User: I want to learn what makes a minibinder better against one target, the HTH arsR-type domain-containing protein from Micrococcaceae. Here are the two chains I am starting from.
Target: MPLSLVLHCLLFQTRRLGGECSRTFKPTFRAIDNGKQLAADITAARDRWKDSIKARRDAAAWKIADLLARQPVVNAQLLESRLGLAPATIWRQMQVLEDAGVVQGFDKFKRGRHWRSDEILKALDAFADRSGSPH
Starting design: DEEEEEEDDDEELERLIWILSEIRDMLEFLTIVIAQGTSPSTARSAAKKAQKQLAKVDKKVLDSPRARRIIQAFKDMFEAAAE

This is the structural model for those sequences.
């Protein structure tokens, strides 16, 4: 039984479904709805990346983009160990992703250059903010 | 002053990377399960595993307000999914 069906059943089992409960969700429904929104935000970012990345279908940029959806900050060592990519390939493919607006590179960390997905990080921040507030 | 806040934000981002690395498989499972669905028993089992992993998070990471809020949001969500 899908988790979306579980969430649906939880919402319909409360006597306050509808307009009366729209702003006073129970804590458990709010937490699940918050997680659903995080998943939706990540999916929307991945869909935008499909349109913005200019690369061949077999390019490593696609594997890197898939990883970024669940590991939004990476460096070359992580990409080498997780995806088996050579350093020259990493630098070339990360440039493709930067040009597509998928990542932004930084040299501020002591560990050298890293890249991050602001879209995924913003989704995580919004997820955290919703947990601390009804809105 | 603002440059010091920028470096503090960078350190907090590094702590966030550590948290996400610790729960990466559970984050991936959550995004797929919630968005695409799975059986209730599978979702509950995965949520309980994620709760155990979140309980092991280094206390120094919890000193970061940003990381604490994100970790708390995951705890609340997995607690709800585990019920």
């Amino acid at each position: 039984m899908p988790l979306s069906l579980v969430l649906h059943c939880l919402l319909f089992q409360t006597r306050r479904l509808g307009g009366e409960c729209s702003r006073t969700f129970k804590p458990t429904f709010r937490a699940i709805d918050n997680g659903k929104q995080l998943a939706a935000d990540i999916t929307a970012a991945r869909d935008r990346w499909k349109d913005s990345i200019k690369a061949r279908r077999d390019a490593a940029a696609w594997k890197i983009a898939d990883l970024l959806a669940r590991q939004p900050v990476v460096n070359a060592q992580l990409l080498e160990s997780r995806l088996g990519l050579a350093p020259a390939t990493i630098w070339r493919q990360m440039q493709v992703l930067e040009d597509a607006g998928v990542v932004q590179g930084f040299d501020k960390f002591k560990r050298g250059r890293h890249w991050r997905s602001d879209e995924i990080l913003k989704a995580l921040d919004a997820f955290a903010d919703r947990s601390g507030s009804p809105h | 002053d603002e440059e010091e806040e920028e470096e503090d934000d960078d350190e907090e981002l590094e702590r966030l990377i550590w948290i996400l690395s610790e729960i990466r498989d559970m984050l991936e499972f959550l995004t797929i399960v919630i968005a695409q669905g799975t059986s209730p028993s599978t979702a509950r089992s995965a949520a309980k595993k994620a709760q155990k992993q979140l309980a092991k998070v280094d206390k120094k990471v919890l000193d970061s307000p940003r990381a604490r809020r994100i970790i708390q949001a995951f705890k609340d969500m997995f607690e709800a999914a585990a019920e």
How does the starting design sit on the target?

Reply: It uses two of its three helices. Along helix 1, the binder's Leu13 and Ile17 rest on the target's Val73, Leu20 covers the target's Pro72 and Leu124, and Glu14 and Glu28 form salt bridges with the target's Arg111 and Arg70. On helix 3, the binder's Phe74 sits among the target's Leu38, Leu124 and Phe127, while Arg66 pairs with the target's Asp125. Structures and outcomes here are computed, not measured: each effect on binding is a prediction, drawn from how a structure prediction model rates the interface.

User: Take Thr38Val, in a loop, together with Ala43Ile, on helix 2. What happens?

Reply: This mutant ranks level with the starting design, which stays the best design so far. Neither binder position has a steady target contact before or after. The added nonpolar bulk probably has nothing on the target to press against, although the pose shifts somewhat.

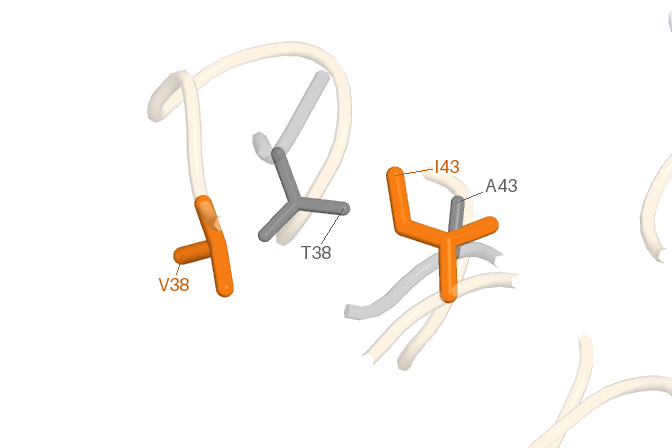
Thr38Val and Ala43Ile, with the old side chains in gray and the new ones in orange; no target residue is close enough to be drawn in blue. Each close-up shows one of several predicted models, with close polar atoms joined by dashes; some don't hold up in repeat predictions, and the text doesn't count them.

User: On helix 3, what about Arg69Gln with Met77Leu?

Reply: No real change is predicted, so the starting design is kept. Arg69 forms a salt bridge with the target's Asp129; Gln69 has no charge and only grazes that residue and Ala128. Met77 touches the target's Gly35, and Leu77 reaches Ile32 as well. The lost charge pair and the extra nonpolar contact may offset each other, but the two mutations are not separated.

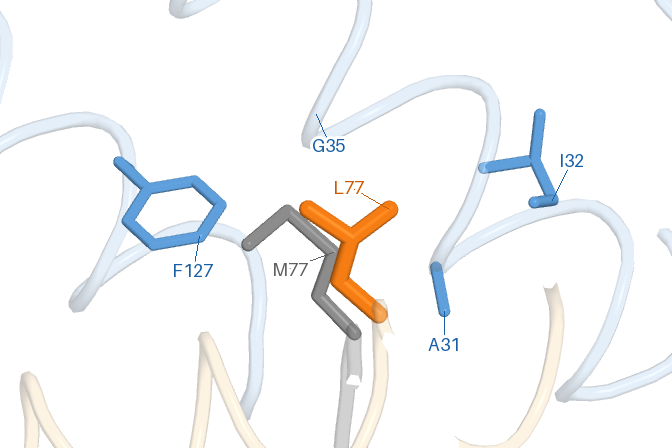
Met77Leu beside the target's Ala31, Ile32, Gly35 and Phe127.

User: Now Glu14Ser on helix 1 and Phe74Gln on helix 3?

Reply: That mutant ranks far worse, and the starting design remains the best. Before the change, Glu14 pairs with the target's Arg111, and Phe74 fills a nonpolar spot formed by the target's Leu38, Leu124 and Phe127. Afterwards the model cannot place the binder reliably, so there are no new contacts to interpret. A likely reason is the loss of a charge pair and a large aromatic side chain at once, with the share of each unknown.

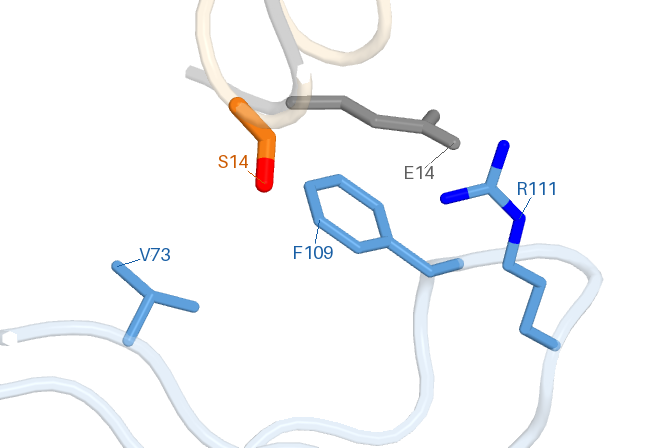
Glu14Ser laid onto the earlier design's pose, near the target's Val73, Phe109 and Arg111.

User: Near the end of helix 3, how do Asp76Glu and Ala81Phe do together?

Reply: They are predicted to strengthen binding, and this mutant becomes the best design so far. Asp76 hydrogen-bonds to the target's Ser131; Glu76 sits more loosely near Ala31, Ser131 and Gly132. Ala81 just brushes the target's Ile32, whereas Phe81 rests firmly against it. The larger nonpolar surface at 81 is a plausible source of the gain, but the pair is only tested together and the pose also shifts.

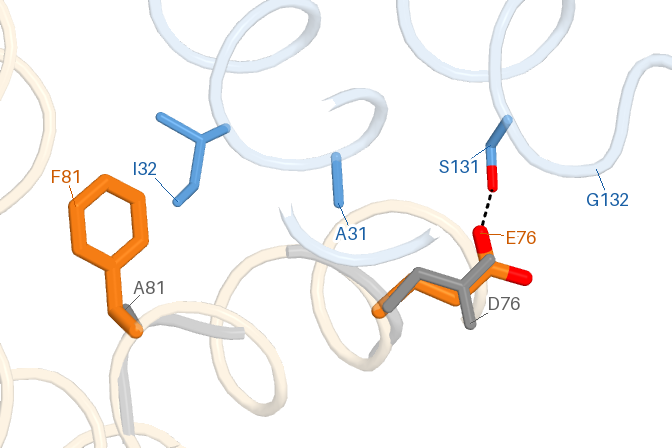
Asp76Glu and Ala81Phe near the target's Ala31, Ile32, Ser131 and Gly132.

User: With those two carried forward, what do Asp10Glu and Glu14Arg do on helix 1?

Reply: The Asp10Glu/Glu14Arg mutant ranks about the same, so it is not carried forward. Asp10 has only a glancing contact with the target's Arg111, while the longer Glu10 packs on Phe109 and Arg111 and hydrogen-bonds to the backbone of Lys110 and Arg111. Glu14's salt bridge with Arg111 is replaced by Arg14, which puts two positive charges close together. The gain at 10 may make up for the loss at 14.

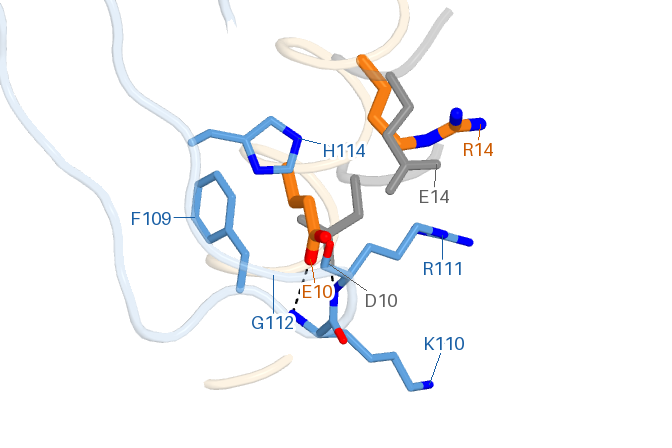
Asp10Glu and Glu14Arg near the target's Phe109, Lys110, Arg111, Gly112 and His114.

User: And Glu14Leu with Arg24Gln, both on helix 1?

Reply: Predicted binding holds steady, and the best design so far is unchanged. Leu14 gives up the salt bridge with the target's Arg111 and barely meets it. Arg24 packs on the target's Arg70 with like charges nearby; Gln24 keeps the packing and adds a hydrogen bond to Arg82. Removing that repulsion could balance the loss at 14, though some neighboring contacts with the target's Gln71 and Arg70 also disappear.

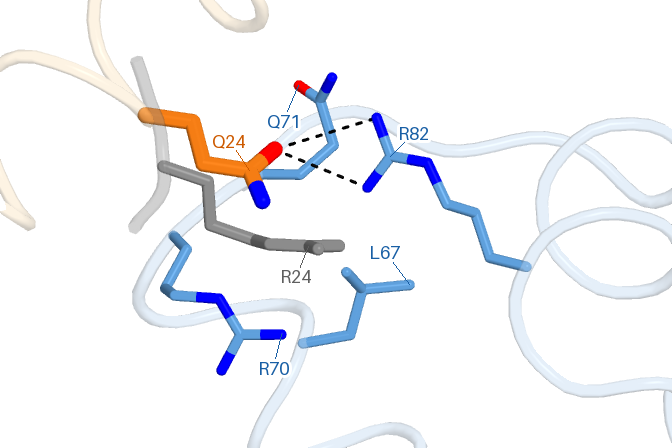
Arg24Gln near the target's Leu67, Arg70, Gln71 and Arg82.

User: Try Asp10Ser on helix 1 with Arg66Thr on helix 3.

Reply: This one ranks worse, so it is set aside. Ser10 actually gains contacts, packing on the target's Phe109 and hydrogen-bonding to Arg111. Arg66, however, has a salt bridge with the target's Asp125, and uncharged Thr66 only skims that residue. Losing this charge pair is a reasonable suspect, but the mutant does not isolate it.

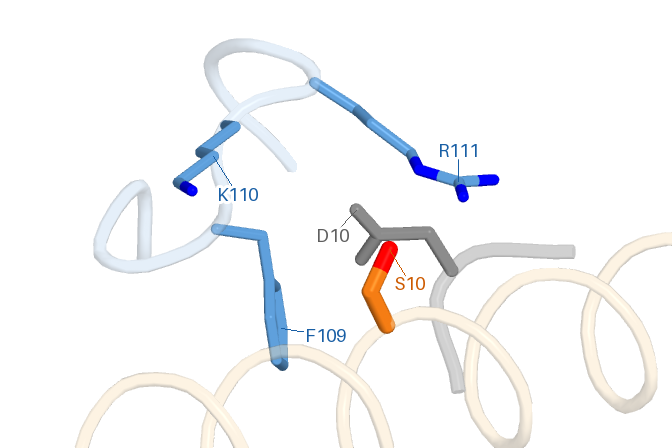
Asp10Ser near the target's Phe109, Lys110 and Arg111.

User: What about Asp10Pro and Glu14Tyr?

Reply: There is no clear difference in rank, and the best design so far stands. Pro10 packs on the target's Phe109. Tyr14 trades the salt bridge with Arg111 for packing on Phe109, Arg111 and His114, plus a hydrogen bond to the backbone of Arg111. Broad aromatic contact may stand in for the lost charge pair here.

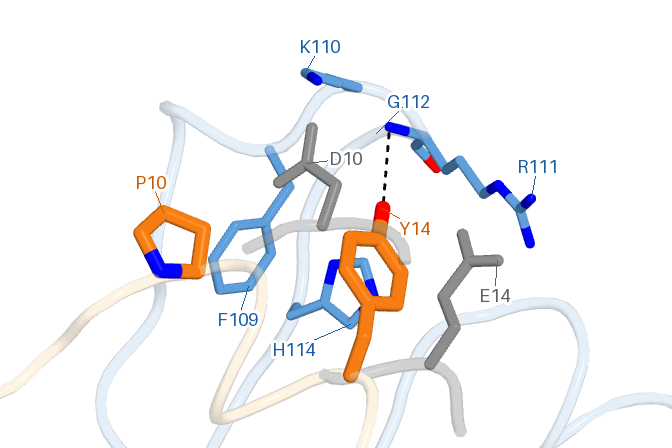
Glu14Tyr and Asp10Pro near the target's Phe109, Lys110, Arg111, Gly112 and His114.

User: Further along helix 1, Leu27Tyr with Glu28Gln?

Reply: The mutant is predicted to bind about as well as before, so nothing is carried forward. Leu27 has no steady contact in the best design so far, while Tyr27 packs on the target's Ile42 and Arg70. Glu28 has a salt bridge with Arg70, which uncharged Gln28 loses along with all steady contact. One contact is gained and another lost, but the contacts alone don't show how much each counts.

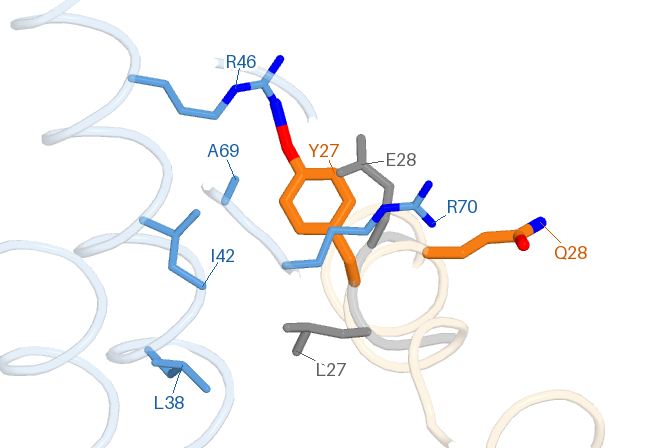
Leu27Tyr and Glu28Gln near the target's Leu38, Ile42, Arg46, Ala69 and Arg70.

User: Then Leu13Glu on helix 1 and Arg69Leu on helix 3?

Reply: Again the rank is essentially level, and the best design so far stays in place. Leu13 packs on the target's Val73; Glu13 gives that up for a salt bridge with Arg116. Arg69 loses its salt bridge with the target's Asp129, and Leu69 only brushes Ala128. One charge pair appears as another goes, which may be why little changes.

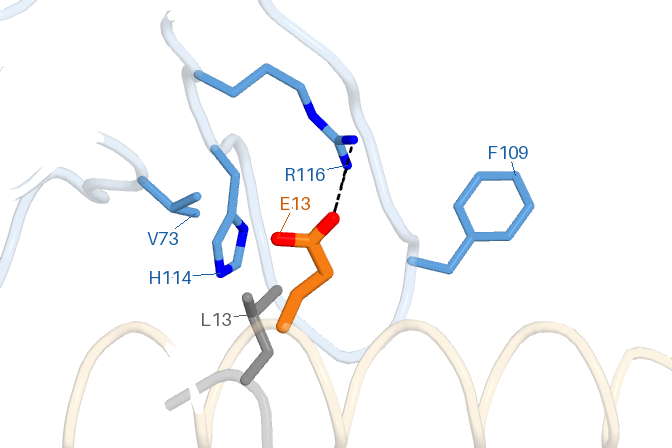
Leu13Glu near the target's Val73, Phe109, His114 and Arg116.

User: Back on helix 3, Arg66Tyr with Phe74Asn?

Reply: Binding is predicted to weaken greatly, and this mutant is dropped. Arg66's salt bridge with the target's Asp125 and Phe74's packing on Leu38, Leu124 and Phe127 are the contacts at stake, and the model again finds no pose to rely on. A small polar side chain is probably a poor replacement for Phe74 in such nonpolar surroundings. The Glu14Ser/Phe74Gln mutant also fails badly, while other replacements of Glu14 hold level, so suspicion falls on position 74, though it is never changed alone.

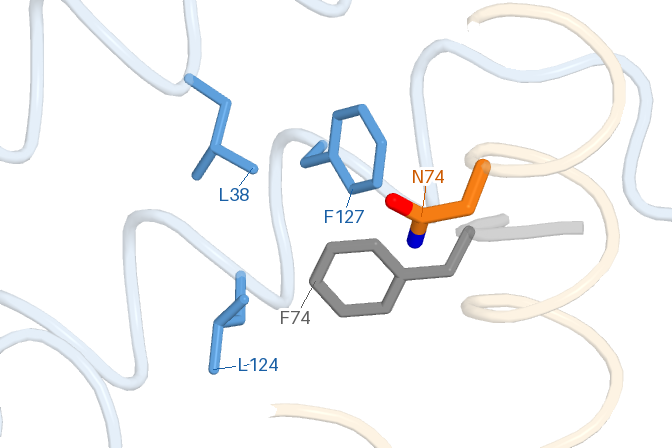
Phe74Asn near the target's Leu38, Leu124 and Phe127.

User: On helix 1, how do Ile17Met and Ser21Glu fare?

Reply: Together they rank better and become the best design so far. Ile17 packs on the target's Val73; Met17 keeps that contact and adds Val74, Asn75, Leu78 and His114, while its backbone still hydrogen-bonds to Gln71. Ser21 has a hydrogen bond to the target's Arg82, which Glu21 turns into a salt bridge, with a further hydrogen bond to Gln71. Wider nonpolar reach and a new opposite charge both fit the gain, but their shares are unknown.

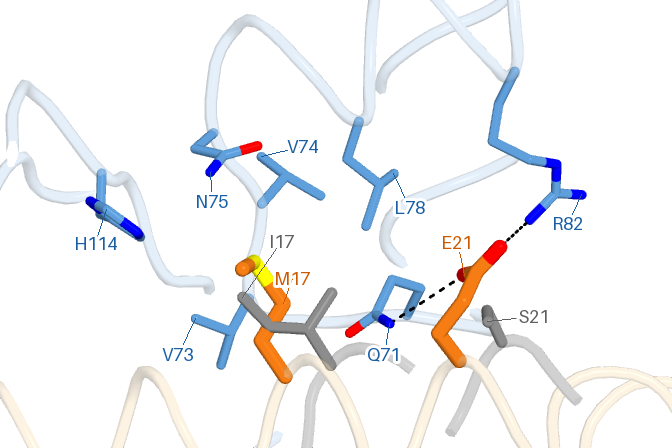
Ile17Met and Ser21Glu near the target's Gln71, Val73, Val74, Asn75, Leu78, Arg82 and His114.

User: Keeping those, what do Leu27Phe and Glu28Leu do?

Reply: This mutant ranks better still, so both mutations are carried forward. Leu27 packs on the target's Arg70, and Phe27 extends to Ile42 and Leu124. Glu28 loses its salt bridge with Arg70, and Leu28 finds no steady contact. The larger nonpolar ring at 27 likely helps, and the salt bridge at 28 seems dispensable in this pairing.

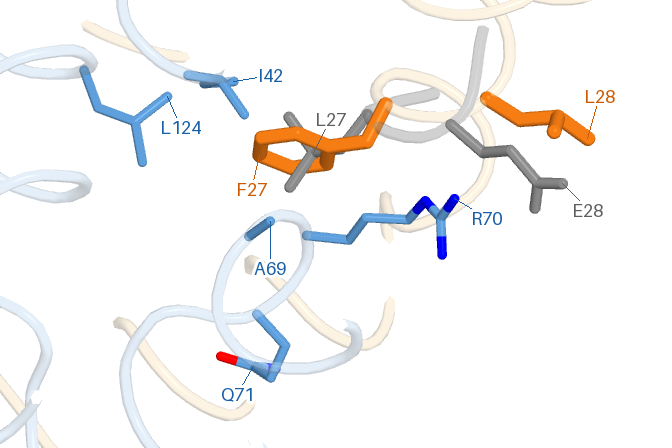
Leu27Phe and Glu28Leu near the target's Ile42, Ala69, Arg70, Gln71 and Leu124.

User: What if Leu20Thr and Arg24His are made on helix 1?

Reply: The result ranks far worse, leaving the best design so far untouched. Leu20 packs on the target's Pro72 and Leu124; Thr20 keeps Pro72 and gains a hydrogen bond to Gln71, but loses Leu124. His24 packs on the target's Arg70. The smaller, more polar side chain at 20 may be the weak point, although the pose shifts, contacts at Asp10, Met17 and Glu21 are lost, and the two mutations are not separated.

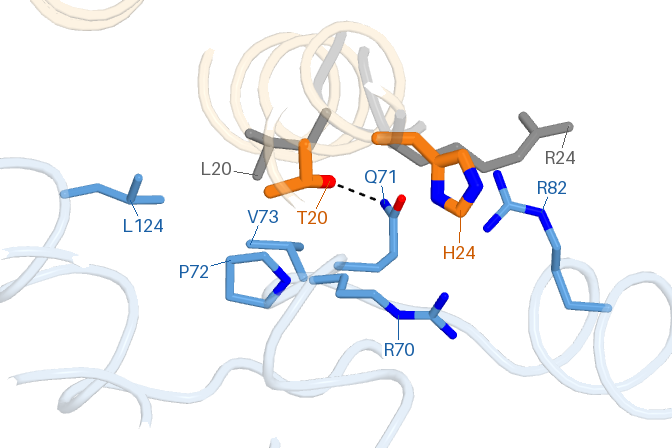
Leu20Thr and Arg24His near the target's Arg70, Gln71, Pro72, Val73, Arg82 and Leu124.

User: And Leu20Phe with Arg24Glu at the same positions?

Reply: That leaves the rank about where it is, so the best design so far is kept. Phe20 stays on the target's Pro72 and Leu124 and adds Gln71, Val73 and Leu121. Glu24 forms salt bridges with Arg70 and Arg82, but Glu21 loses its own contacts with Arg82 and Gln71. The two acids may be competing for the same positive charge, which would limit the gain.

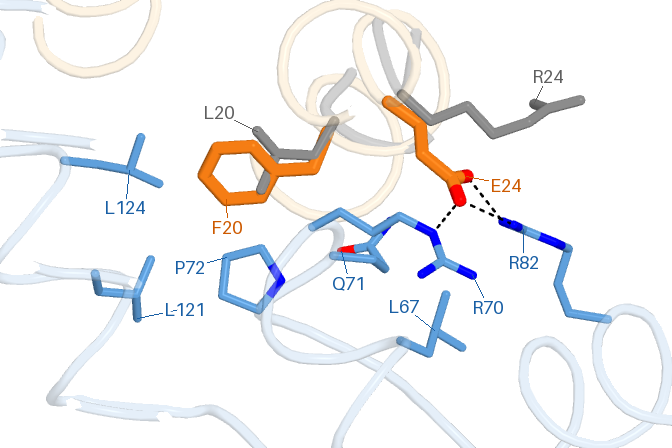
Leu20Phe and Arg24Glu near the target's Leu67, Arg70, Gln71, Pro72, Arg82, Leu121 and Leu124.

User: How about Ile23Val and Ile34Glu on helix 1?

Reply: No meaningful change is predicted, and the best design so far is retained. Position 23 has no steady target contact with either side chain. Ile34 packs on the target's Gly35 and Lys36, while Glu34 touches them and Ala39 only lightly. Small gains at Leu13 and Glu21 come with losses at Leu20 and Phe27, so the contacts give no clear reason for the level result.

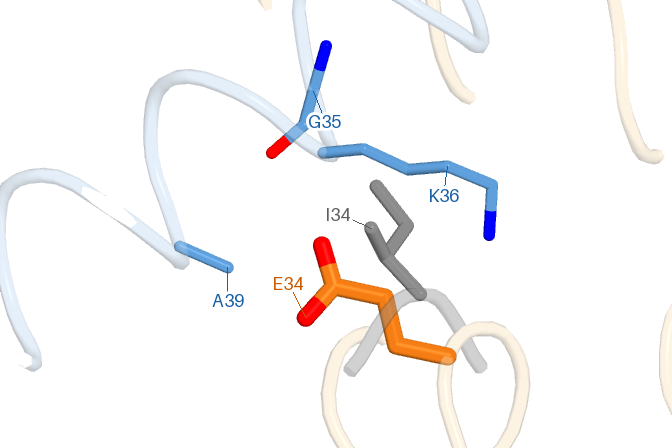
Ile34Glu near the target's Gly35, Lys36 and Ala39.

User: So which design ends up best overall?

Reply: It is the one carrying Asp76Glu, Ala81Phe, Ile17Met, Ser21Glu, Leu27Phe and Glu28Leu. It ranks far better than the starting design, with a confidently predicted interface; whether it really binds is unknown.
Final design: DEEEEEEDDDEELERLMWILEEIRDMFLFLTIVIAQGTSPSTARSAAKKAQKQLAKVDKKVLDSPRARRIIQAFKEMFEAFAE

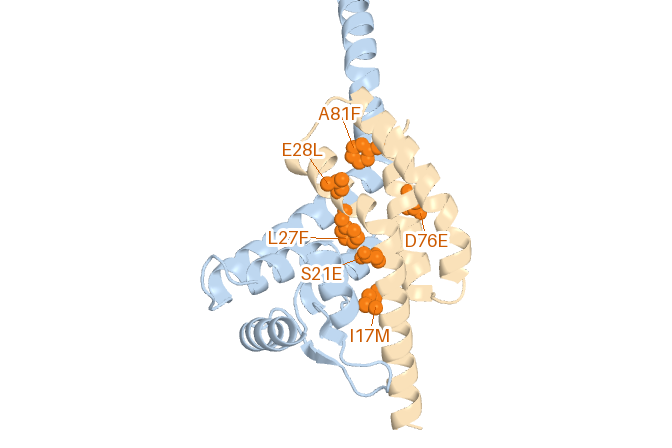
The whole final complex, with the target in pale blue, the binder in pale orange, and the side chains that differ from the start as orange spheres.

User: What does this target seem to want from a binder?

Reply: The predictions favor a nonpolar core with charges matched around it. On helix 3, position 74 looks like the anchor: keep a large aromatic there, since both polar replacements sit in mutants that rank far worse. Position 20 on helix 1 suits a sizeable nonpolar side chain; Phe holds level with Leu, while Thr appears in a mutant that fails badly. Met17, Phe27 and Phe81 all arrive in better-ranking pairs and widen nonpolar contact, though none is tested alone.

For charge, Glu21 suits the target's Arg82, and Arg66 suits its Asp125. Both mutants that lose Arg66 rank worse, but each carries a second mutation. Not every salt bridge matters equally: Glu28's is lost in a pair that ranks better, and Glu14 can become Arg, Leu or Tyr, at least in the pairs tried, without a clear change.

Positions 10, 13, 34 and 69 also look tolerant in most pairings, and 23, 38 and 43 have no steady target contact, so changes there offer little. What to avoid, above all, is putting small or polar side chains where the binder meets the target's Leu124 and its nonpolar neighbors.